The starting design is a nanobody that rests all three of its CDR loops, and some framework, against a glycine N-acyltransferase-like protein from catfish (Siluroidei).

Target, possibly one domain of the full protein: MKALSKHELKKVLEVLRHYFPKSQEKPDFYRDVIIFTKDESCLRNILTRTDVLDWKQFISLSIDLQHEEMLNAVALNNGVPMNKICTSHVMSLEDPSNLPADKLSIQVSSVKESHVALINSAWKFGKGEFTEPMVRNMILNYPSCCLLDSEGQLVSWILSYASCAMGMLYTMPEHRQKGYAKALVTTMAKKLHSEGYPVYCLVEEENQLSYSLLKSLGFTMDPSYRTAWIKFN

Starting nanobody: EVQLVESGGGLVQPGRSLTLSCAASGFTSNTFTQGWYRQAPGKQRELVAAIMGRRTEYADSVKGRFTISRDNAKNSIYLQMNSLRPEDTALYYCARLVLGTSGPLELYWGQGTQVTVSS

Folding the sequences together gives this model.
């Protein structure tokens, strides 16, 4: 028999800990974790420990798709059904320094806490007061960019998840097709890079529009590498 | 080729301070986290401090005594270790977690620098 070494266990735990914000008052809403590892045995042993995950609570995981069957088996052994939400590719940009500067006449700003309700309501996976703490945490603790109209109203935005992935790119319907998404991704990529964050996002397999936009900006992916977003409870 | 090179270790008395440095070179992939790990004789490697963007994290045993920092211009991270104790004696490794070319995260290590705290 071999248990994983404590080094291997700590490696996976440190990845998990970096995706959980520590300063949150409602930790159940902030258990959205991304795990990028090929070591399935190590991951299985970590996930079976009671001091890592509480299977009685809400759990949200993004993992390498190859681990889906193992994760389902672990969850069933804990009496919890698995709910797969979507499959995504990882798209990243190693050096955004050559991207052209933002050419928009509208000034780029950071998202503020007053925007939480609007952004949460526009989010595809938003669930009212259930998800507002997650959106608030993203706005308060991670980089963001937005565009405001002349009256100061939110027109378009992009956030960072706790995993540092860019996401929640959205443009109000009446402001679409003005190059805002491209300008925001460009600005955010440069901002993330300059602040020491990774420049990447998870793109749902079916989202050809986001794929095409990111590819045009020089983002790349390994098409054989896929992730699954999985929810429990 | 990618390299992480630690420096600044040594023998010090309890209560004194040391600053560790880690210089990185050759990395072209996105960096998620940089950090310091340590391994005492006969024990497993454990996280000491980590930095990602503007966020930092510390092991409970060093919180308040150790500070991690980053200098992007020098592609370096540092560990300021104050109020050193005998239990801080270990080989200290610099580590960098990056997004690999195939998408998975890859963890790179330096060779380590020895810190010995004894009277």
């Amino acid at each position: 028999m071999k248990a994983l070494s404590k080094h291997e266990l700590k490696k996976v735990l440190e990845v998990l800990r970096h995706y959980f914000p520590k300063s949150q008052e409602k930790p159940d809403f902030y258990r959205d974790v991304i795990i990028f590892t090929k070591d399935e045995s190590c991951l299985r042993n970590i996930l079976t420990r009671t001091d890592v995950l509480d299977w009685k609570q809400f759990i949200s995981l993004s993992i390498d798709l190859q681990h889906e069957e193992m994760l389902n088996a672990v969850a069933l052994n804990n009496g919890v059904p698995m709910n797969k939400i979507c499959t995504s590719h990882v798209m990243s940009l190693e050096d955004p320094s050559n991207l052209p500067a933002d050419k928009l006449s509208i000034q780029v700003s950071s998202v503020k806490e007053s925007h939480v309700a609007l952004i949460n309501s526009a989010w595809k996976f938003g669930k009212g007061e259930f998800t507002e703490p997650m959106v608030r945490n993203m706005i308060l603790n991670y980089p963001s960019c937005c565009l405001l109209d002349s009256e100061g109203q939110l027109v378009s935005w992009i956030l960072s998840y706790a995993s540092c992935a860019m996401g929640m790119l959205y443009t109000m319907p009446e402001h679409r097709q003005k190059g805002y998404a491209k300008a925001l991704v460009t600005t955010m990529a440069k901002k993330l890079h300059s602040e020491g964050y990774p420049v990447y996002c998870l793109v749902e397999e079916e989202n050809q529009l986001s794929y095409s936009l990111l590819k045009s900006l020089g983002f790349t992916m390994d098409p054989s590498y896929r992730t699954a977003w999985i929810k429990f409870n | 080729e990618v390299q992480l090179v630690e420096s600044g270790g040594g023998l010090v008395q309890p209560g004194r301070s040391l600053t560790l440095s880690c210089a990185a070179s050759g990395f072209t992939s996105n960096t998620f986290t940089q950090g310091w790990y340590r391994q005492a004789p006969g024990k497993q490697r454990e996280l000491v401090a980590a930095i990602m963007g503007r966020r930092t994290e510390y092991a409970d045993s060093v919180k308040g005594r150790f500070t991690i920092s980053r200098d992007n211009a020098k592609n370096s991270i540092y560990l300021q270790m104050n109020s050193l104790r005998p239990e801080d004696t270990a080989l200290y490794y610099c580590a960098r977690l990056v997004l690999g070319t195939s998408g998975p995260l890859e963890l790179y290590w330096g060779q380590g620098t020895q810190v010995t705290v004894s009277s």

Numbering runs sequentially along each chain and follows no antibody scheme. All structures and outcomes here are computed predictions, untested by experiment.

In CDR1, N30 hydrogen-bonds to the backbone of target L93 and V199, while F32 lies against target Y19, P198 and Y200. In CDR2, M52 meets target C164, R54 forms a salt bridge with target E195, and R55 hydrogen-bonds to target Y142. In CDR3, L99 covers target V90 and Y200, P104 touches target K38 and Y225, and L105 leans on target F36.

Each round alters the baseline, meaning the best design so far.

## Round 1: F32Y

Q: What does adding a hydroxyl to this CDR1 ring do?

A: F32Y makes predicted binding much weaker. Phenylalanine nestles among target Y19, P198 and Y200, but the tyrosine variant has no reliable placement. The largely nonpolar site may offer the hydroxyl neither room nor a partner. F32 stays.

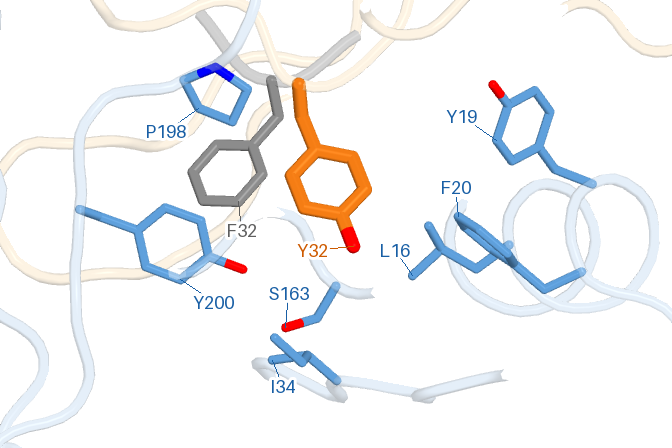
F32Y near target Y19, P198 and Y200, with the old side chain gray, the new one orange and target residues blue. Dashes in these pictures mark polar contacts in a single prediction; the description keeps to bonds found in a majority of the models.

## Round 2: F32V and R54I

Q: How do branched aliphatic side chains fare in CDR1 and CDR2?

A: With F32V and R54I, the nanobody is predicted to bind far worse, and its position becomes uncertain. Valine probably underfills the ring's site, and isoleucine cannot form a salt bridge with target E195. Either could be responsible, and neither is kept.

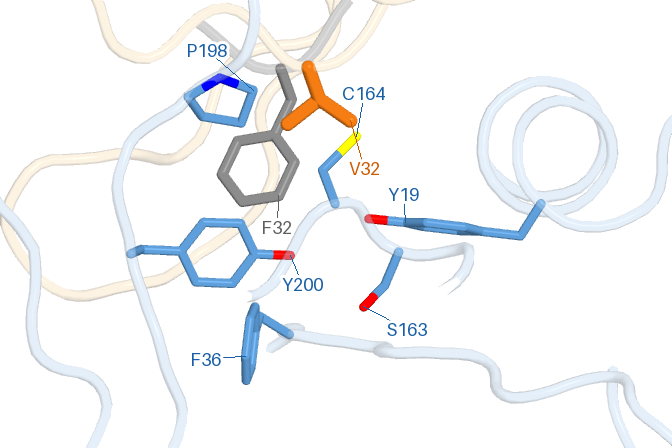
F32V among target Y19, F36, P198 and Y200.

## Round 3: L99F

Q: What follows when this CDR3 leucine becomes aromatic?

A: The modelled interface improves with L99F, which enters the baseline. The residue keeps target Y200 and exchanges target V90 for S92; a broad ring plausibly covers these strands better. Elsewhere, binder F32 gains target F36, binder M52 gains target P198, and binder P104 trades target K38 for F36.

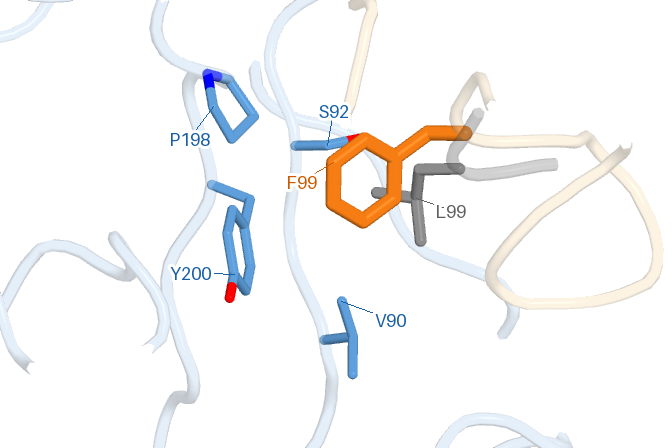
L99F beside target V90, S92, P198 and Y200.

## Round 4: R54V and F99Y

Q: What comes of a valine in CDR2 together with a hydroxyl on the new ring?

A: R54V and F99Y sharply weaken predicted binding and are dropped. In the baseline, R54 hydrogen-bonds through its backbone to target Y197, and F99 lies on target S92 and Y200. The variant yields no trustworthy complex. Valine might distort the loop, or the hydroxyl might be costly to bury.

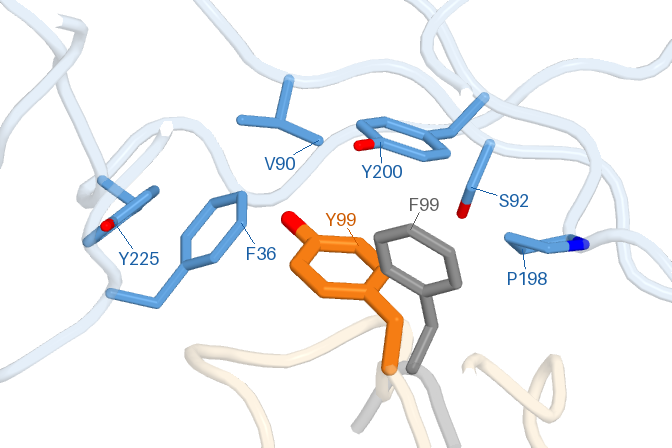
F99Y near target F36, S92, P198 and Y200.

## Round 5: N30Q and P104L

Q: How does the design respond to a longer amide in CDR1 and a leucine in CDR3?

A: Under N30Q and P104L, the modelled interface deteriorates severely, so the baseline stands. N30 bonds to the backbone of target L93 and V199, and P104 touches target F36 and Y225. Glutamine may overshoot those backbone partners, but the new contacts are uncertain and leucine could also contribute.

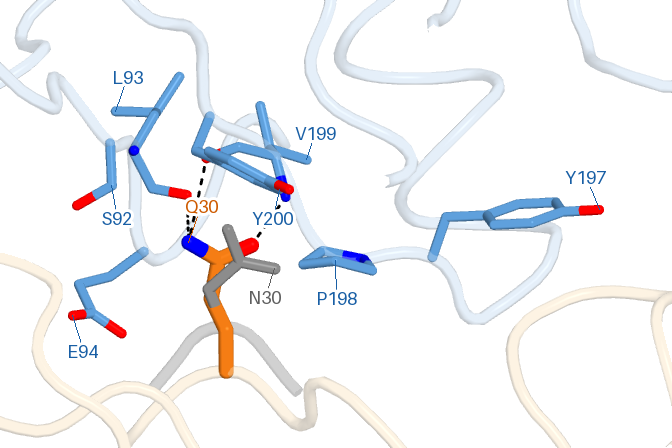
N30Q beside target L93, E94 and V199.

## Round 6: S29D and L105V

Q: What if CDR1 gains a negative charge while a CDR3 side chain shortens?

A: Predicted binding is far weaker with S29D and L105V, and both are discarded. No dependable arrangement emerges. Binder S29 only grazes target E94, which aspartate might repel, while valine may fall short of target F36, which leucine reaches.

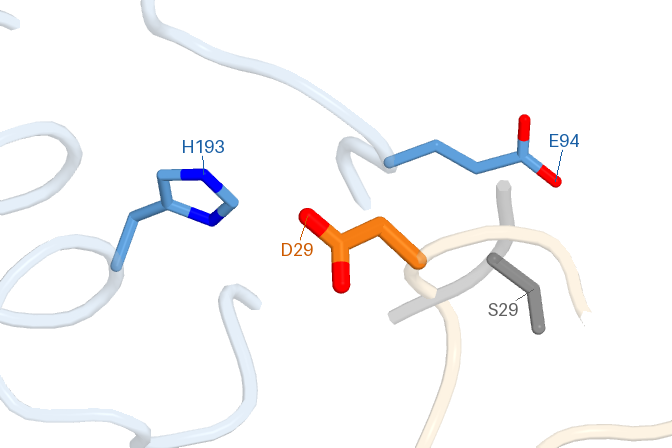
S29D near target E94 and H193.

## Round 7: M52L and P104S

Q: What is the effect of leucine in CDR2 combined with serine in CDR3?

A: The design with M52L and P104S is predicted to bind better and becomes the baseline. Leucine keeps target C164 but gives up target P198. Serine merely brushes target K38, whereas proline rests on target F36 and Y225. These sparser contacts do not explain the gain, and neither substitution can be credited alone.

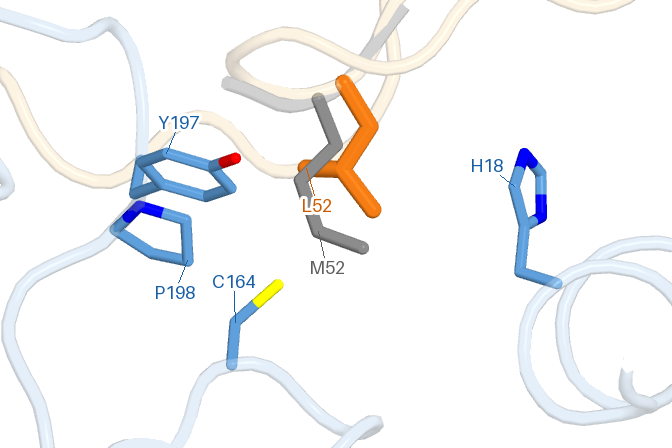
M52L beside target C164 and P198.

## Round 8: L52F and E106Q

Q: What happens with a ring at binder position 52 and a neutral amide at 106?

A: L52F and E106Q make the modelled interface deteriorate markedly, and the pair is rejected. Phenylalanine touches target P198 as well as C164, but binder G53 loses its backbone hydrogen bond with target G196. Position 106 has no lasting contact either way, so the ring may be prying CDR2 away.

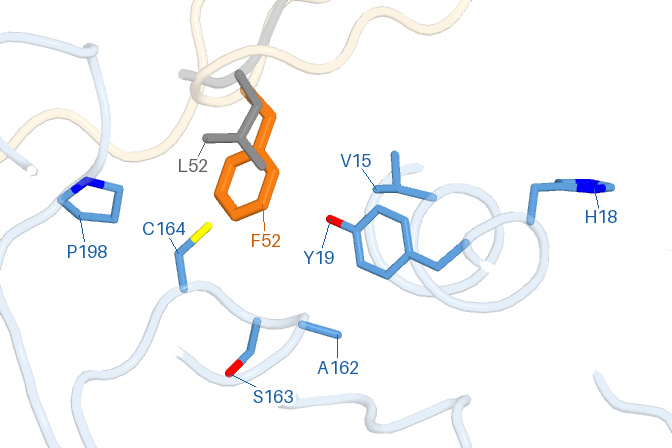
L52F among target H18, Y19, C164 and P198.

## Round 9: E57D and E106Q

Q: And if E106Q instead accompanies a shorter acid in CDR2?

A: Predicted binding is stronger with E57D and E106Q, and both carry forward. Glutamate 57 only skims target K22, whereas aspartate sits against target H18 and hydrogen-bonds to it, suggesting that the shorter reach suits this histidine. Binder R70 gains target G196, binder F99 gains target P198, and binder T101 takes over target V90 from F99.

Q106 still makes no stable contact, though its contribution is not isolated. Its presence here points to L52F as the likelier problem in round 8.

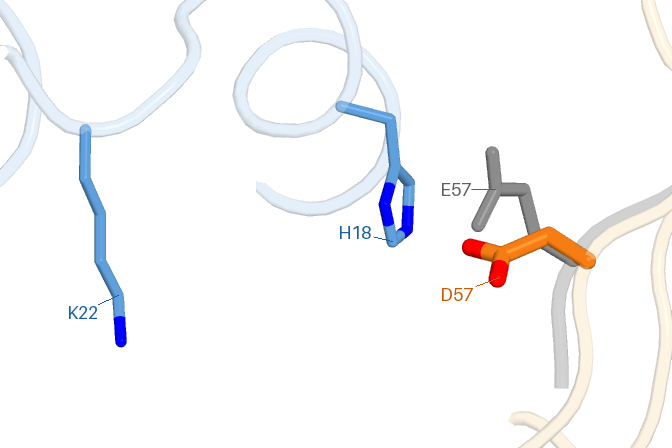
E57D beside target H18 and K22.

## Round 10: T101S

Q: How much does this CDR3 threonine's methyl group matter?

A: T101S leaves predicted binding about the same, so T101 remains. Threonine touches target V90, M91 and M221 and bonds to the backbone of target D222; serine retains only M221. A new hydrogen bond from binder R55 to the backbone of target A162 may compensate.

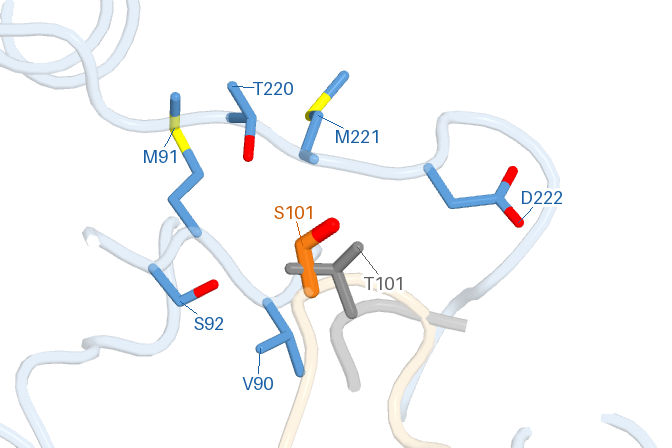
T101S near target V90, M91, M221 and D222.

## Round 11: D57P

Q: What does proline do at this CDR2 position?

A: D57P is predicted to bind much worse and is set aside. Proline cannot reproduce aspartate's hydrogen bond to target H18 and finds no lasting partner. The nanobody shifts, losing contacts with target S194, G196 and P198. The H18 bond may steady the orientation, though proline could also bend the backbone.

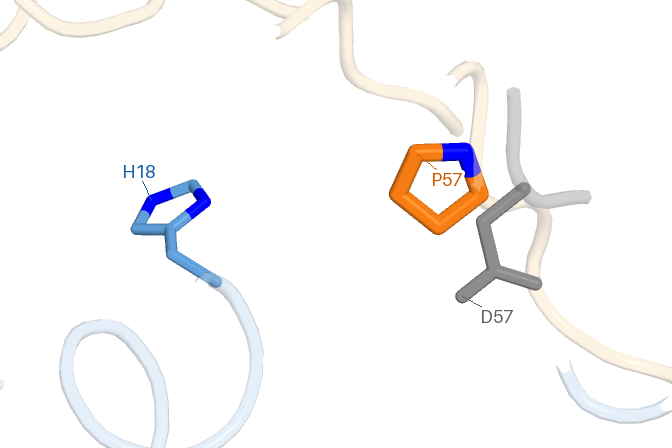
D57P beside target H18.

## Round 12: N30G

Q: What results from removing this CDR1 side chain?

A: With N30G, the modelled interface deteriorates greatly, and N30 stays. Asparagine touches target P198 and bonds to the backbone of target V199; glycine only grazes target S92, L93 and E94. The nanobody moves, gaining bonds from its T31 to target E94 but loosening at its R54, F99 and T101. The amide thus appears to anchor the loop, and glycine's flexibility may add to the cost.

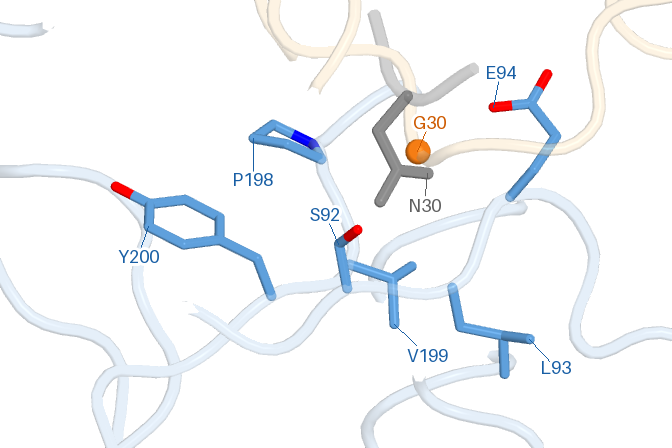
N30G near target L93, E94, P198 and V199.

## Round 13: T101Y and L105I

Q: How does CDR3 take a tyrosine and a differently branched side chain?

A: T101Y and L105I leave predicted binding far weaker, and the baseline holds. The variant cannot be placed with confidence. Tyrosine may crowd threonine's site by target V90, M91 and M221, while isoleucine may fit target V12 and F36 less well than leucine.

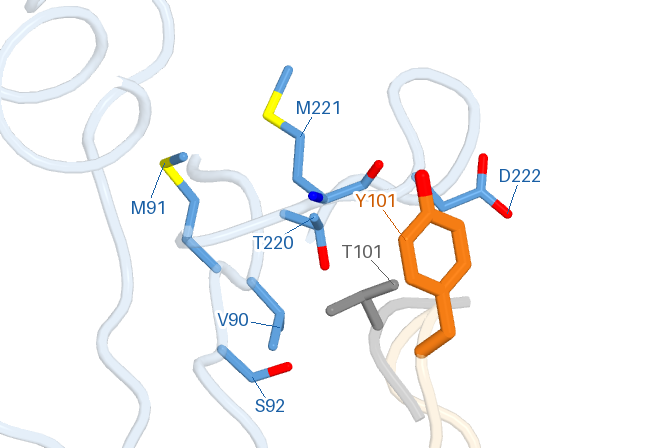
T101Y, laid onto the baseline's pose, near target V90, M91 and M221.

## Round 14: L52Y and R54Y

Q: What do two tyrosines do in CDR2?

A: The nanobody carrying L52Y and R54Y is predicted to bind far worse, and neither is adopted. No convincing complex forms in the model. Tyrosine may be too bulky where leucine meets target C164, and it lacks arginine's charge for pairing with target E195.

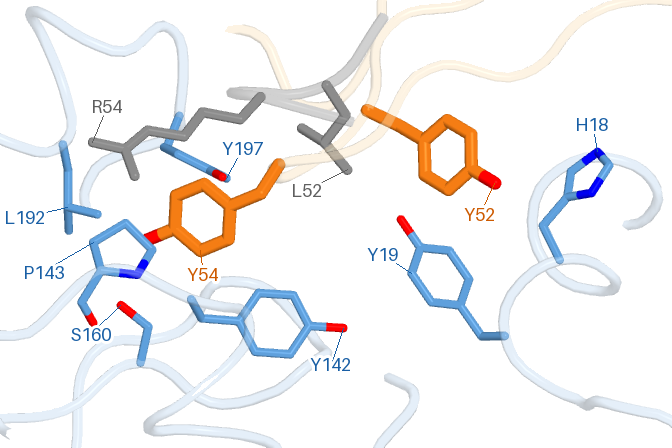
R54Y and L52Y, laid onto the baseline's pose, near target H18, Y142 and Y197.

## Round 15: F32L and L52F

Q: What if CDR1 and CDR2 swap a phenylalanine and a leucine?

A: F32L with L52F gives much weaker predicted binding, leaving the baseline unchanged. The variant's contacts are unresolved. Leucine probably cannot replace the ring against target F36, P198 and Y200, and phenylalanine may again crowd the area around target C164.

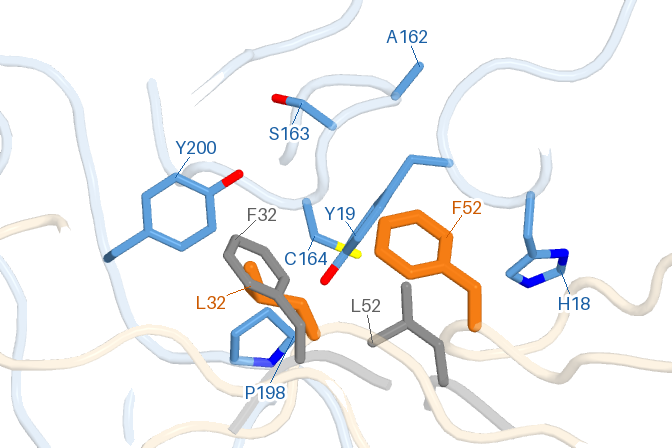
F32L and L52F among target Y19, C164, P198 and Y200.

## What this target wants

The best design is the round 9 baseline, carrying M52L, E57D, L99F, P104S and E106Q. It is predicted to bind far better than the start, with moderate confidence in its interface.

Final nanobody: EVQLVESGGGLVQPGRSLTLSCAASGFTSNTFTQGWYRQAPGKQRELVAAILGRRTDYADSVKGRFTISRDNAKNSIYLQMNSLRPEDTALYYCARLVFGTSGSLQLYWGQGTQVTVSS

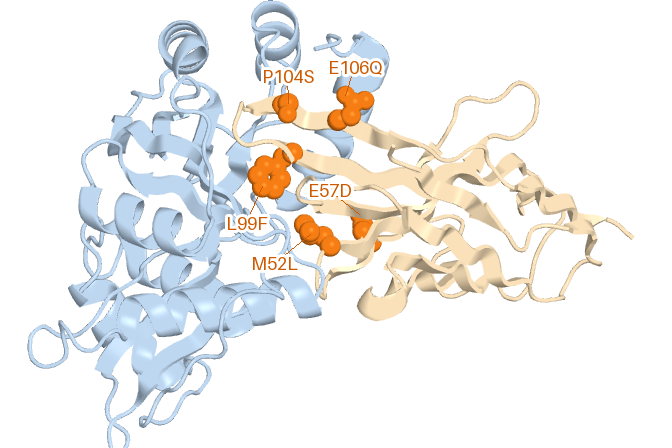
The final complex, with the target pale blue, the binder pale orange and the substituted side chains as orange spheres.

The predictions favor phenylalanines at binder positions 32 and 99, sharing the patch formed by target F36, P198 and Y200. Around them they favor well-placed polar groups: a short amide at 30 for the backbone of target V199, a short acid at 57 for target H18, and arginine at 54 for target E195. Leucines at 52 and 105 meet target C164 and target V12 and F36, respectively. Positions 52, 54 and 105 change only in paired substitutions, so their preferences are less certain. Binder position 101 accepts threonine or serine.

The predictions most clearly disfavor tyrosine at 32, glycine at 30 and proline at 57. More tentatively, they argue against smaller side chains at 32, rings at 52 or 101, uncharged residues at 54, and valine or isoleucine at 105.